Q: The target is the high-potential iron-sulfur protein from Rhodovibrio: MSRRGFFGRAFATGAVALGAAKILSSREAHAQKAPKQAVQYQENPKGDQHCANCQFWIAPEGGSEMGQCQIVQGEISPDAWCNLWAKA

The starting binder is a nanobody, numbered sequentially: EVQLVESGGGLVQAGGSLRLSCAASGFSSTRNLFTWYRQAPGKEREWVAAIDYKGVTDYADSVKGRFTISRDNSKNTVYLQMNSLKPEDTAVYYCNVILLYRGEPPLSYWGQGTQVTVSS

Structure prediction before any mutation:
């Protein structure tokens, strides 16, 4: 499944030579999270839908109130919602 | 393979218009978010506009009222109509898509960009 990946830009001096492949370890498809405005983010639930029951929710560690989202930038309220919500 | 190909960029006088296209292929997901970003030399890439799979749109404040994003699902193509162009709109414009699948992390892909230059 894994595809070969490189930094979006290889450094000229760190480029792959025999045994140097580890410099090109990051395979980012340039995963860009969307700003909240791009997804109609709102601080309140929409009906029964909210971030904490969304497929893309990333729960906070410890006792923190705010989590993260796999799609949306910034701190995410568990009671918020966006237009890409999907049931977990 | 997923591919995004931007086109429609060029040189235009201030006050003019351009229409950008982003032709997408290589995926079957119906749940997606298309986004236009732009990057001027020496500046960070900035969000411009978005359209989701339901056709809901939104725009950065700097372009609201001048730019219109739209999509044609039959051609799997997204457009950016840019009116009342200003020199500060000069940038390379990039199309991005976020693909959503049940039970999987989101996947993101970028086009190679198209240059827009607005002369004063």
């Amino acid at each position: 499944m894994s595809r070969r990946g490189f930094f979006g830009r290889a450094f000229a001096t760190g480029a792959v030579a025999l045994g140097a492949a580890k410099i090109l370890s990051s395979r980012e498809a340039h995963a860009q999270k969307a700003p909240k405005q791009a997804v109609q983010y709102q601080e309140n639930p929409k009906g029964d839908q909210h971030c904490a029951n969304c497929q893309f929710w990333i729960a906070p560690e410890g006792g923190s109130e705010m989590g993260q989202c796999q799609i949306v930038q910034g701190e995410i309220s568990p009671d918020a919602w966006c237009n890409l919500w999907a049931k977990a | 393979e997923v591919q995004l190909v931007e086109s429609g960029g060029g040189l235009v006088q201030a006050g003019g218009s351009l229409r950008l296209s982003c032709a997408a292929s290589g995926f079957s997901s119906t749940r997606n978010l298309f986004t236009w970003y732009r990057q001027a030399p020496g500046k960070e890439r900035e969000w411009v506009a978005a359209i989701d799979y339901k056709g809901v749109t939104d725009y950065a404040d700097s372009v609201k009222g001048r730019f219109t994003i739209s999509r044609d699902n039959s051609k799997n193509t997204v457009y950016l109509q840019m009116n009342s162009l200003k020199p500060e709109d000069t940038a390379v414009y990039y199309c991005n898509v976020i693909l959503l699948y049940r039970g999987e992390p989101p996947l993101s892909y970028w086009g190679q960009g198209t240059q827009v230059t607005v002369s004063s």

A: All structures and binding effects here are predicted rather than measured.

Q: What do the binder substitutions Y59D, I98V and L100D do?

A: They are predicted to diminish binding sharply, so the start remains the reference. No reliable pose emerges. In CDR3, L100 sits against target F56, I71 and L84, and a charge probably suits that hydrophobic patch badly, though the other substitutions may contribute.

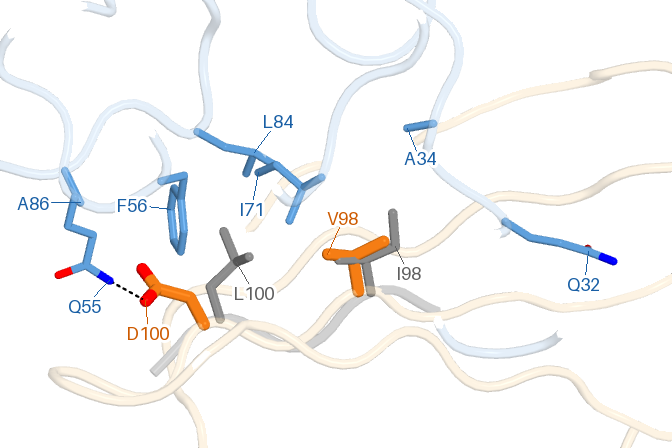
L100D and I98V near target F56, I71 and L84, with old side chains gray, new ones orange and target residues blue. Each close-up shows one of several predicted models, with close polar atoms joined by dashes; the text follows the consensus of the predictions, so the two can differ.

Q: What about Y53H with Y101F?

A: This is a better predicted binder and becomes the reference. In CDR2, H53 touches target L84 more lightly than tyrosine does, while F101 keeps the backbone hydrogen bond to target Q55. Binder R31 gains a bond to target L84's backbone, but other contacts disappear, leaving the cause unclear.

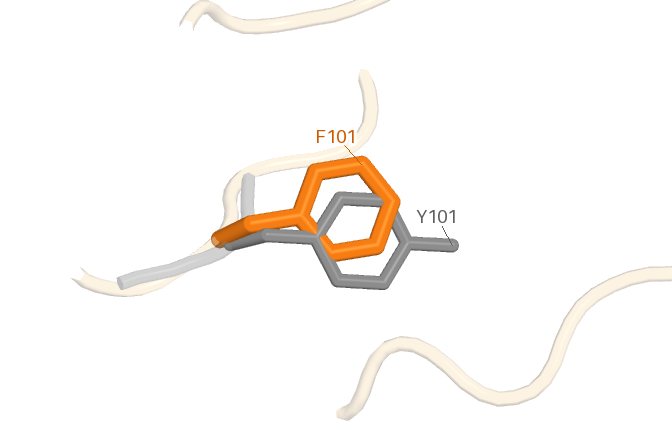
Y101F, with no target residue close enough to draw.

Q: How do Y59R, S108T and Y109F fare?

A: Predicted binding is essentially unchanged, and the reference stays. R59 bonds to target Q37 through its backbone, which needs no particular side chain. Binder positions 108 and 109 at most brush the target, before and after.

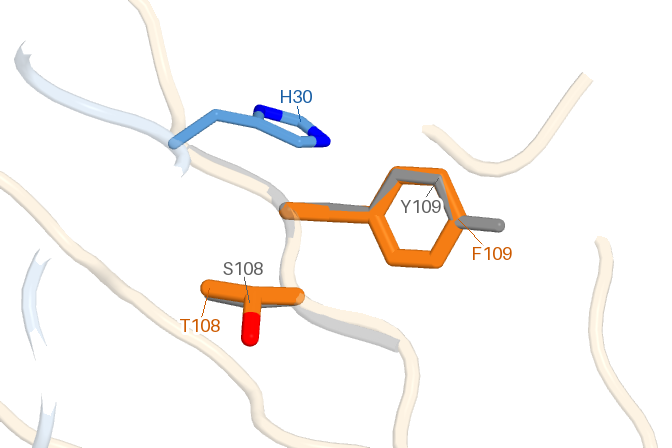
S108T and Y109F, with target H30.

Q: And T30D, V56T, D58S and E104R?

A: The set is expected to help and becomes the reference. Where D58 only grazes the target, S58 nestles against target A38 and hydrogen-bonds to its backbone and to Q40. A small hydroxyl side chain plausibly fits better, although this round cannot isolate it. D30 makes no steady contact, T56 stays in light contact, and R104 loses its predecessor's backbone bond to target Q55.

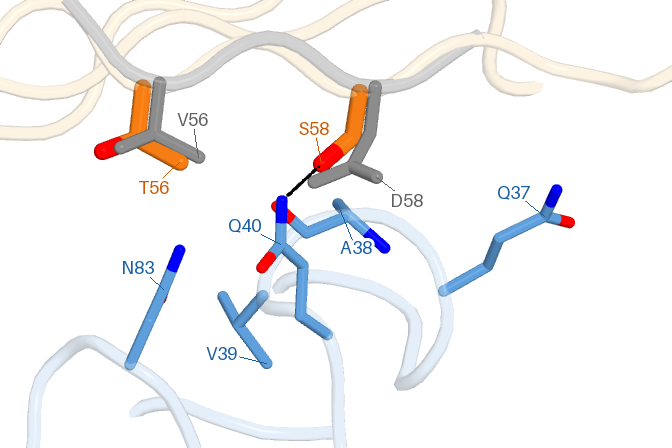
D58S and V56T beside target Q37, A38, Q40 and N83.

Q: What follows from R31P, S58L, N96Y and F101A?

A: The variant is predicted to bind much worse and is dropped. L58 lies against target A38, V39 and Q40 but cannot make serine's hydrogen bonds. The pose shifts, and CDR2 also loses bonds to target Q37, Q40 and N83. Y96 gains one to target Q32's backbone, apparently without making up the loss.

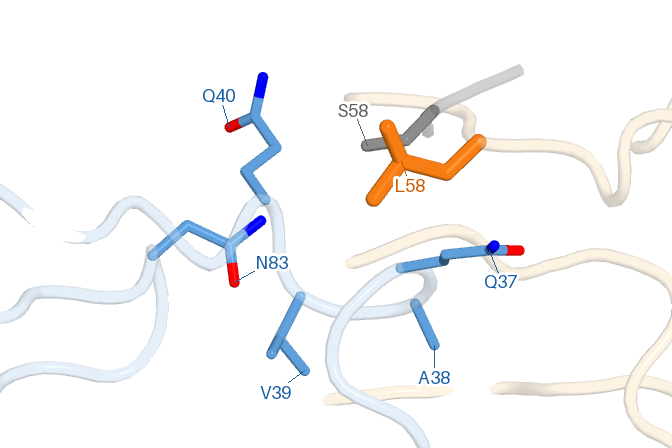
S58L beside target A38, V39 and Q40.

Q: What happens with F34V and L107E?

A: They make no real difference to predicted binding, so the reference holds. Neither position steadily touches the target with either side chain.

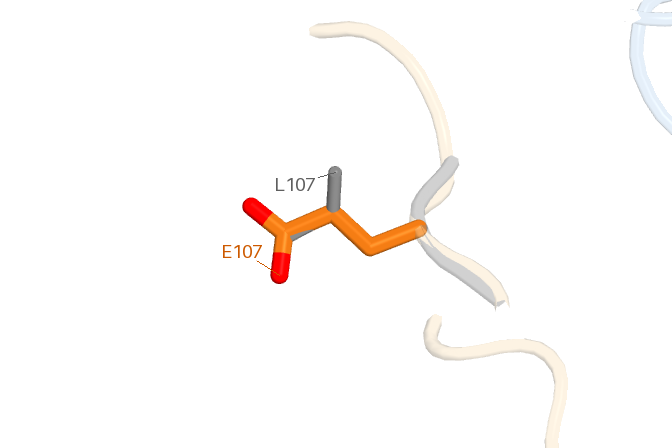
L107E, with no target residue near enough to show.

Q: How about L33H, K54W and S58G?

A: These are expected to hurt considerably and are not kept. H33 still meets target L84, but W54 loses lysine's bond to target N83's backbone, and G58, with no hydroxyl, only skims target Q40. The pose moves, plausibly because two CDR2 anchors go at once.

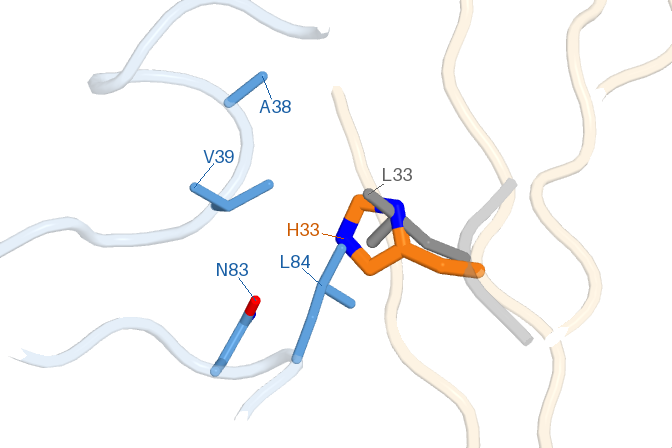
L33H, with target A38, V39, N83 and L84.

Q: What comes of R31Y, L100T, G103S and Y109D?

A: The result is a far poorer predicted binder, leaving the reference in place. Of leucine's target partners F56, I71 and L84, the smaller, more polar T100 retains only F56. The pose shifts and CDR2 loses bonds to target Q40 and N83. Together with L100D, this suggests the patch needs a sizeable hydrophobic side chain, though neither substitution appears alone.

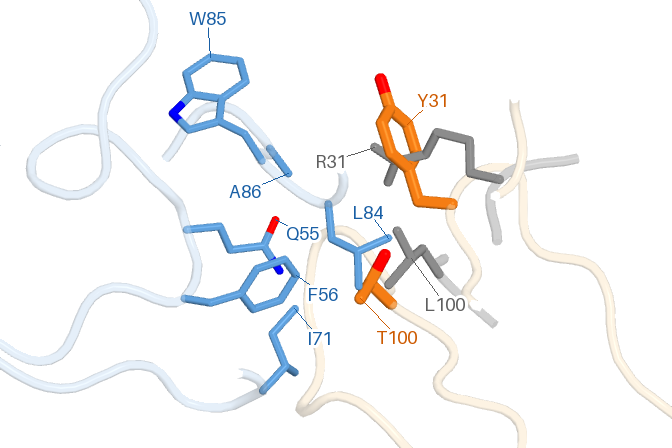
L100T and R31Y near target F56, I71, L84 and W85.

Q: And D52W, Y59H and R104S?

A: They are predicted to diminish binding greatly and are set aside. W52 still rests on target L84, but binder L100 loses that contact and binder K54 loses its bond to target N83, so the large ring may crowd its neighbours. H59 also lacks tyrosine's backbone bond to target Q37.

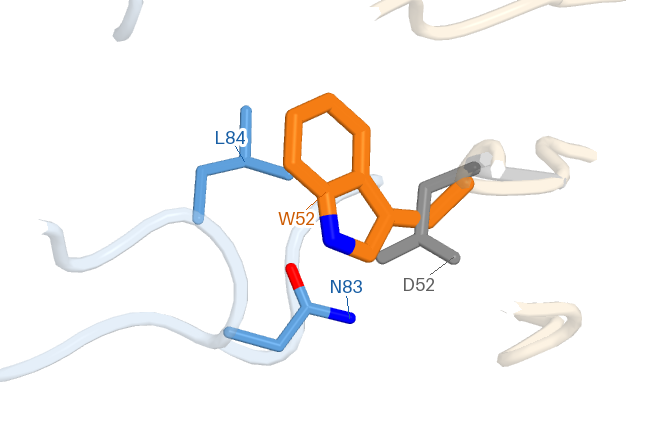
D52W beside target N83 and L84.

Q: What is the effect of S28D with L107E?

A: The prediction hardly moves, and the reference stays. Both positions lack steady target contacts, so their new charges probably face solvent.

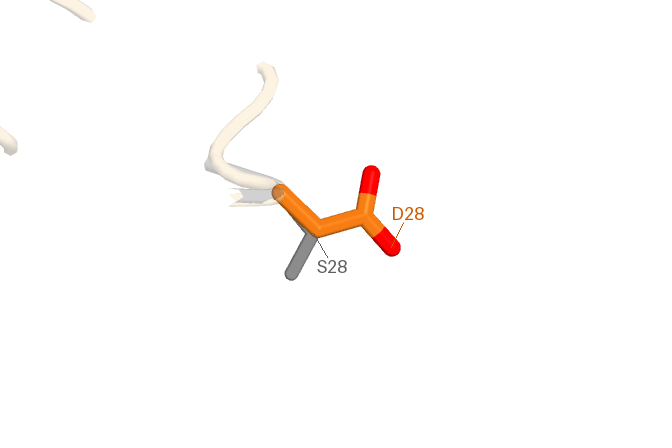
S28D, with no target residue within drawing range.

Q: How do R31S and K54R compare?

A: The pair is predicted to bind about as well and is not adopted. S31 gives up only faint contacts with target Q55, F56 and A86. R54, another long, positive hydrogen-bond donor, preserves the bond to target N83's backbone.

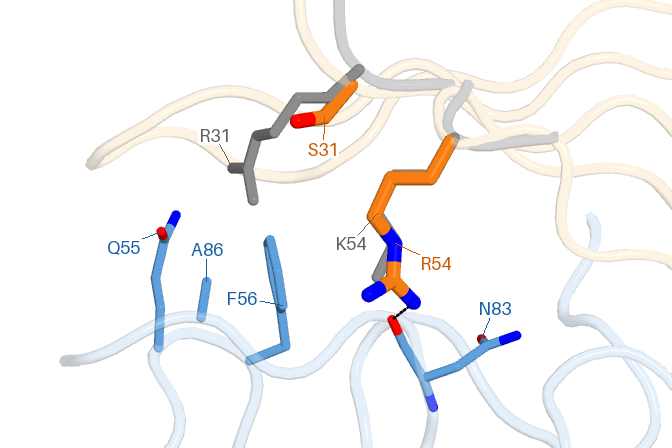
R31S and K54R, with target Q55, F56, N83 and A86.

Q: What about D52S and S58I?

A: Much worse binding is predicted, so the reference stands. S52 largely withdraws from target L84. I58 touches target A38 and Q40 without hydrogen bonding, and binder T57 and Y59 lose their backbone bonds to target Q40 and Q37. As with S58L, a bulky nonpolar group seems to disturb this polar seam, though D52S may share the blame.

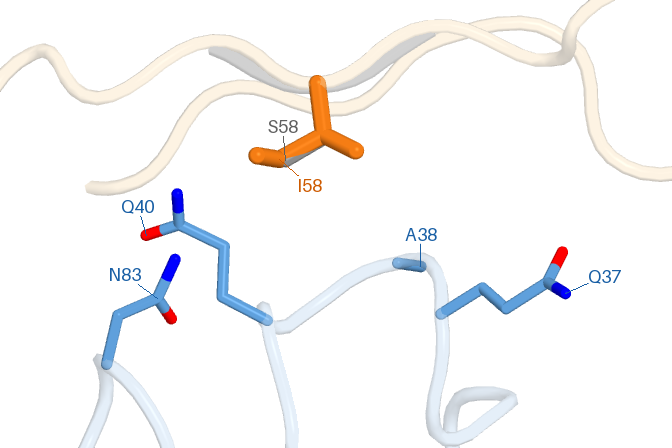
S58I beside target Q37, A38 and Q40.

Q: What do R31I, K54R and T56V do?

A: They are expected to hurt and are discarded. R54 again keeps its bond to target N83 and is tolerated alongside R31S, which points toward the other two. I31 has no steady contact, while V56 leans on target Q40 but lacks threonine's hydroxyl. The contacts do not settle which matters.

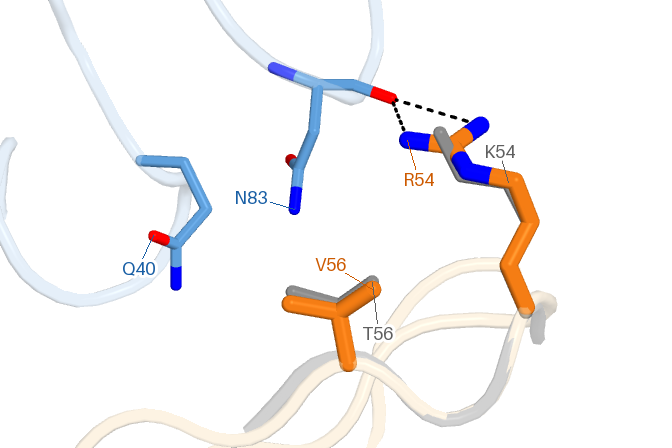
K54R and T56V near target Q40 and N83.

Q: And S29V, F34V and L107E together?

A: This combination is predicted to boost binding and becomes the reference. None of the three steadily touches the target. Since F34V with L107E is neutral, S29V appears to tip the balance, perhaps by reshaping CDR1. Binder H53 now settles onto target L84, and binder K54 engages target N83 more fully, while binder L33's contact with target L84 and two bonds to target Q40 are lost.

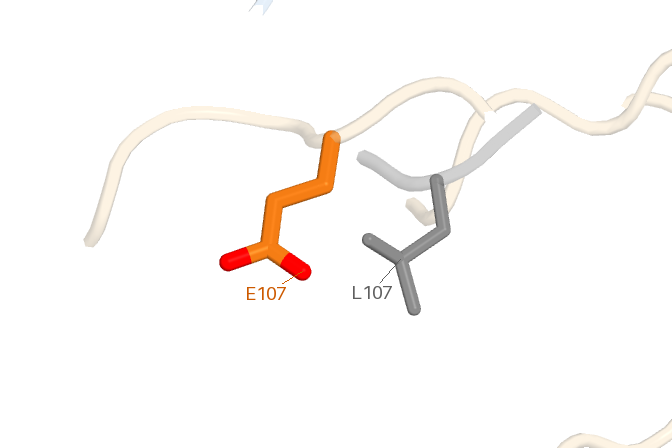
L107E, drawn without target residues because none is close enough.

Q: How does H53Y with K54G fare?

A: It is a much poorer predicted binder and is not carried forward. Y53 loses histidine's contact with target L84, and G54 loses every contact with target N83. Binder T56's bond to that asparagine goes too. Removing lysine's reach is a likely cause, but the tyrosine may contribute.

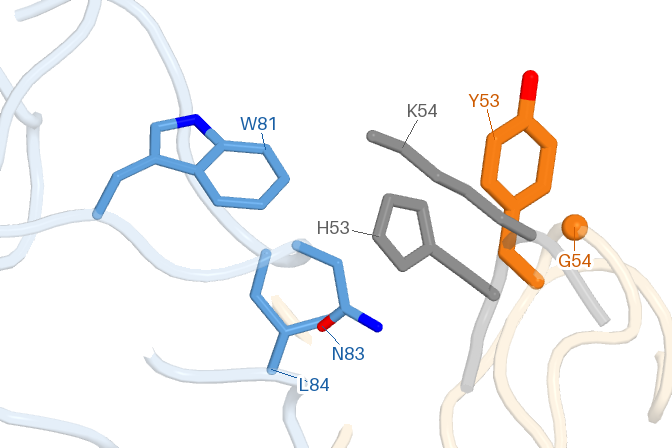
H53Y and K54G, with target W81, N83 and L84.

Q: What about D52H, R104S and Y109Q?

A: They are predicted to bind far worse, and the reference is retained. H52 keeps a hydrogen bond to target N83 and presses on N83 and L84, while S104 gains a bond to target Q70. Yet binder K54 loses its whole hold on target N83, suggesting that aspartate helps position that lysine.

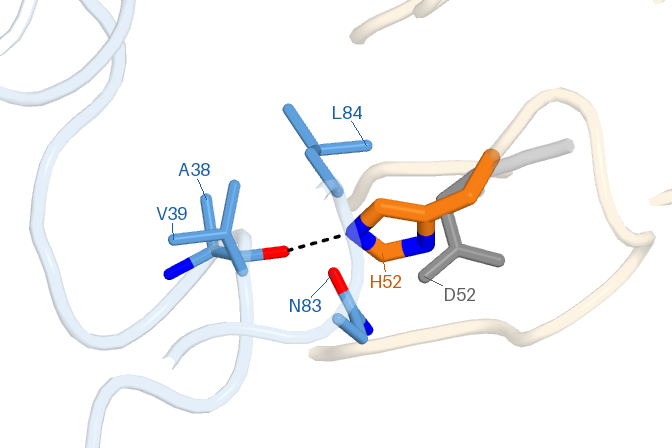
D52H near target N83 and L84.

Q: Which design is best overall?

A: The one carrying S29V, T30D, F34V, Y53H, V56T, D58S, Y101F, E104R and L107E is a far better predicted binder than the start, with a confidently modelled interface: EVQLVESGGGLVQAGGSLRLSCAASGFSVDRNLVTWYRQAPGKEREWVAAIDHKGTTSYADSVKGRFTISRDNSKNTVYLQMNSLKPEDTAVYYCNVILLFRGRPPESYWGQGTQVTVSS

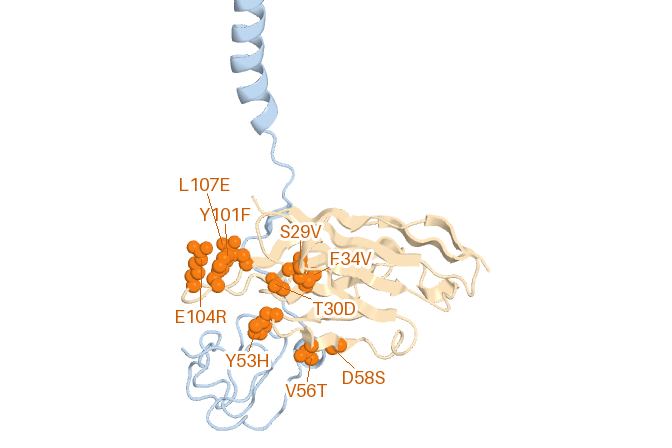
The final complex, with the target pale blue, the binder pale orange and side chains that differ from the start as orange spheres.

Q: What does this target want from a binder?

A: The predictions favor hydrogen-bonding side chains in CDR2: D52, T56 and a long basic residue at 54 around target N83, plus a small serine at 58 against target A38. Binder H53 rests on target L84.

They also favor hydrophobic CDR3 cover of target F56, I71 and L84, supplied by I98, L100 and P106, while binder F101's backbone and R102 bond to target Q55. In the framework, Y37 and W110 meet target Q32, and W47 covers target P35, Q37 and A38, though substitutions there are untested.

They disfavor polar replacements for L100, replacing D52, tryptophan or glycine at 54, and leucine, isoleucine or glycine at 58. Each of these appears only alongside other substitutions, so the individual preferences remain inferences.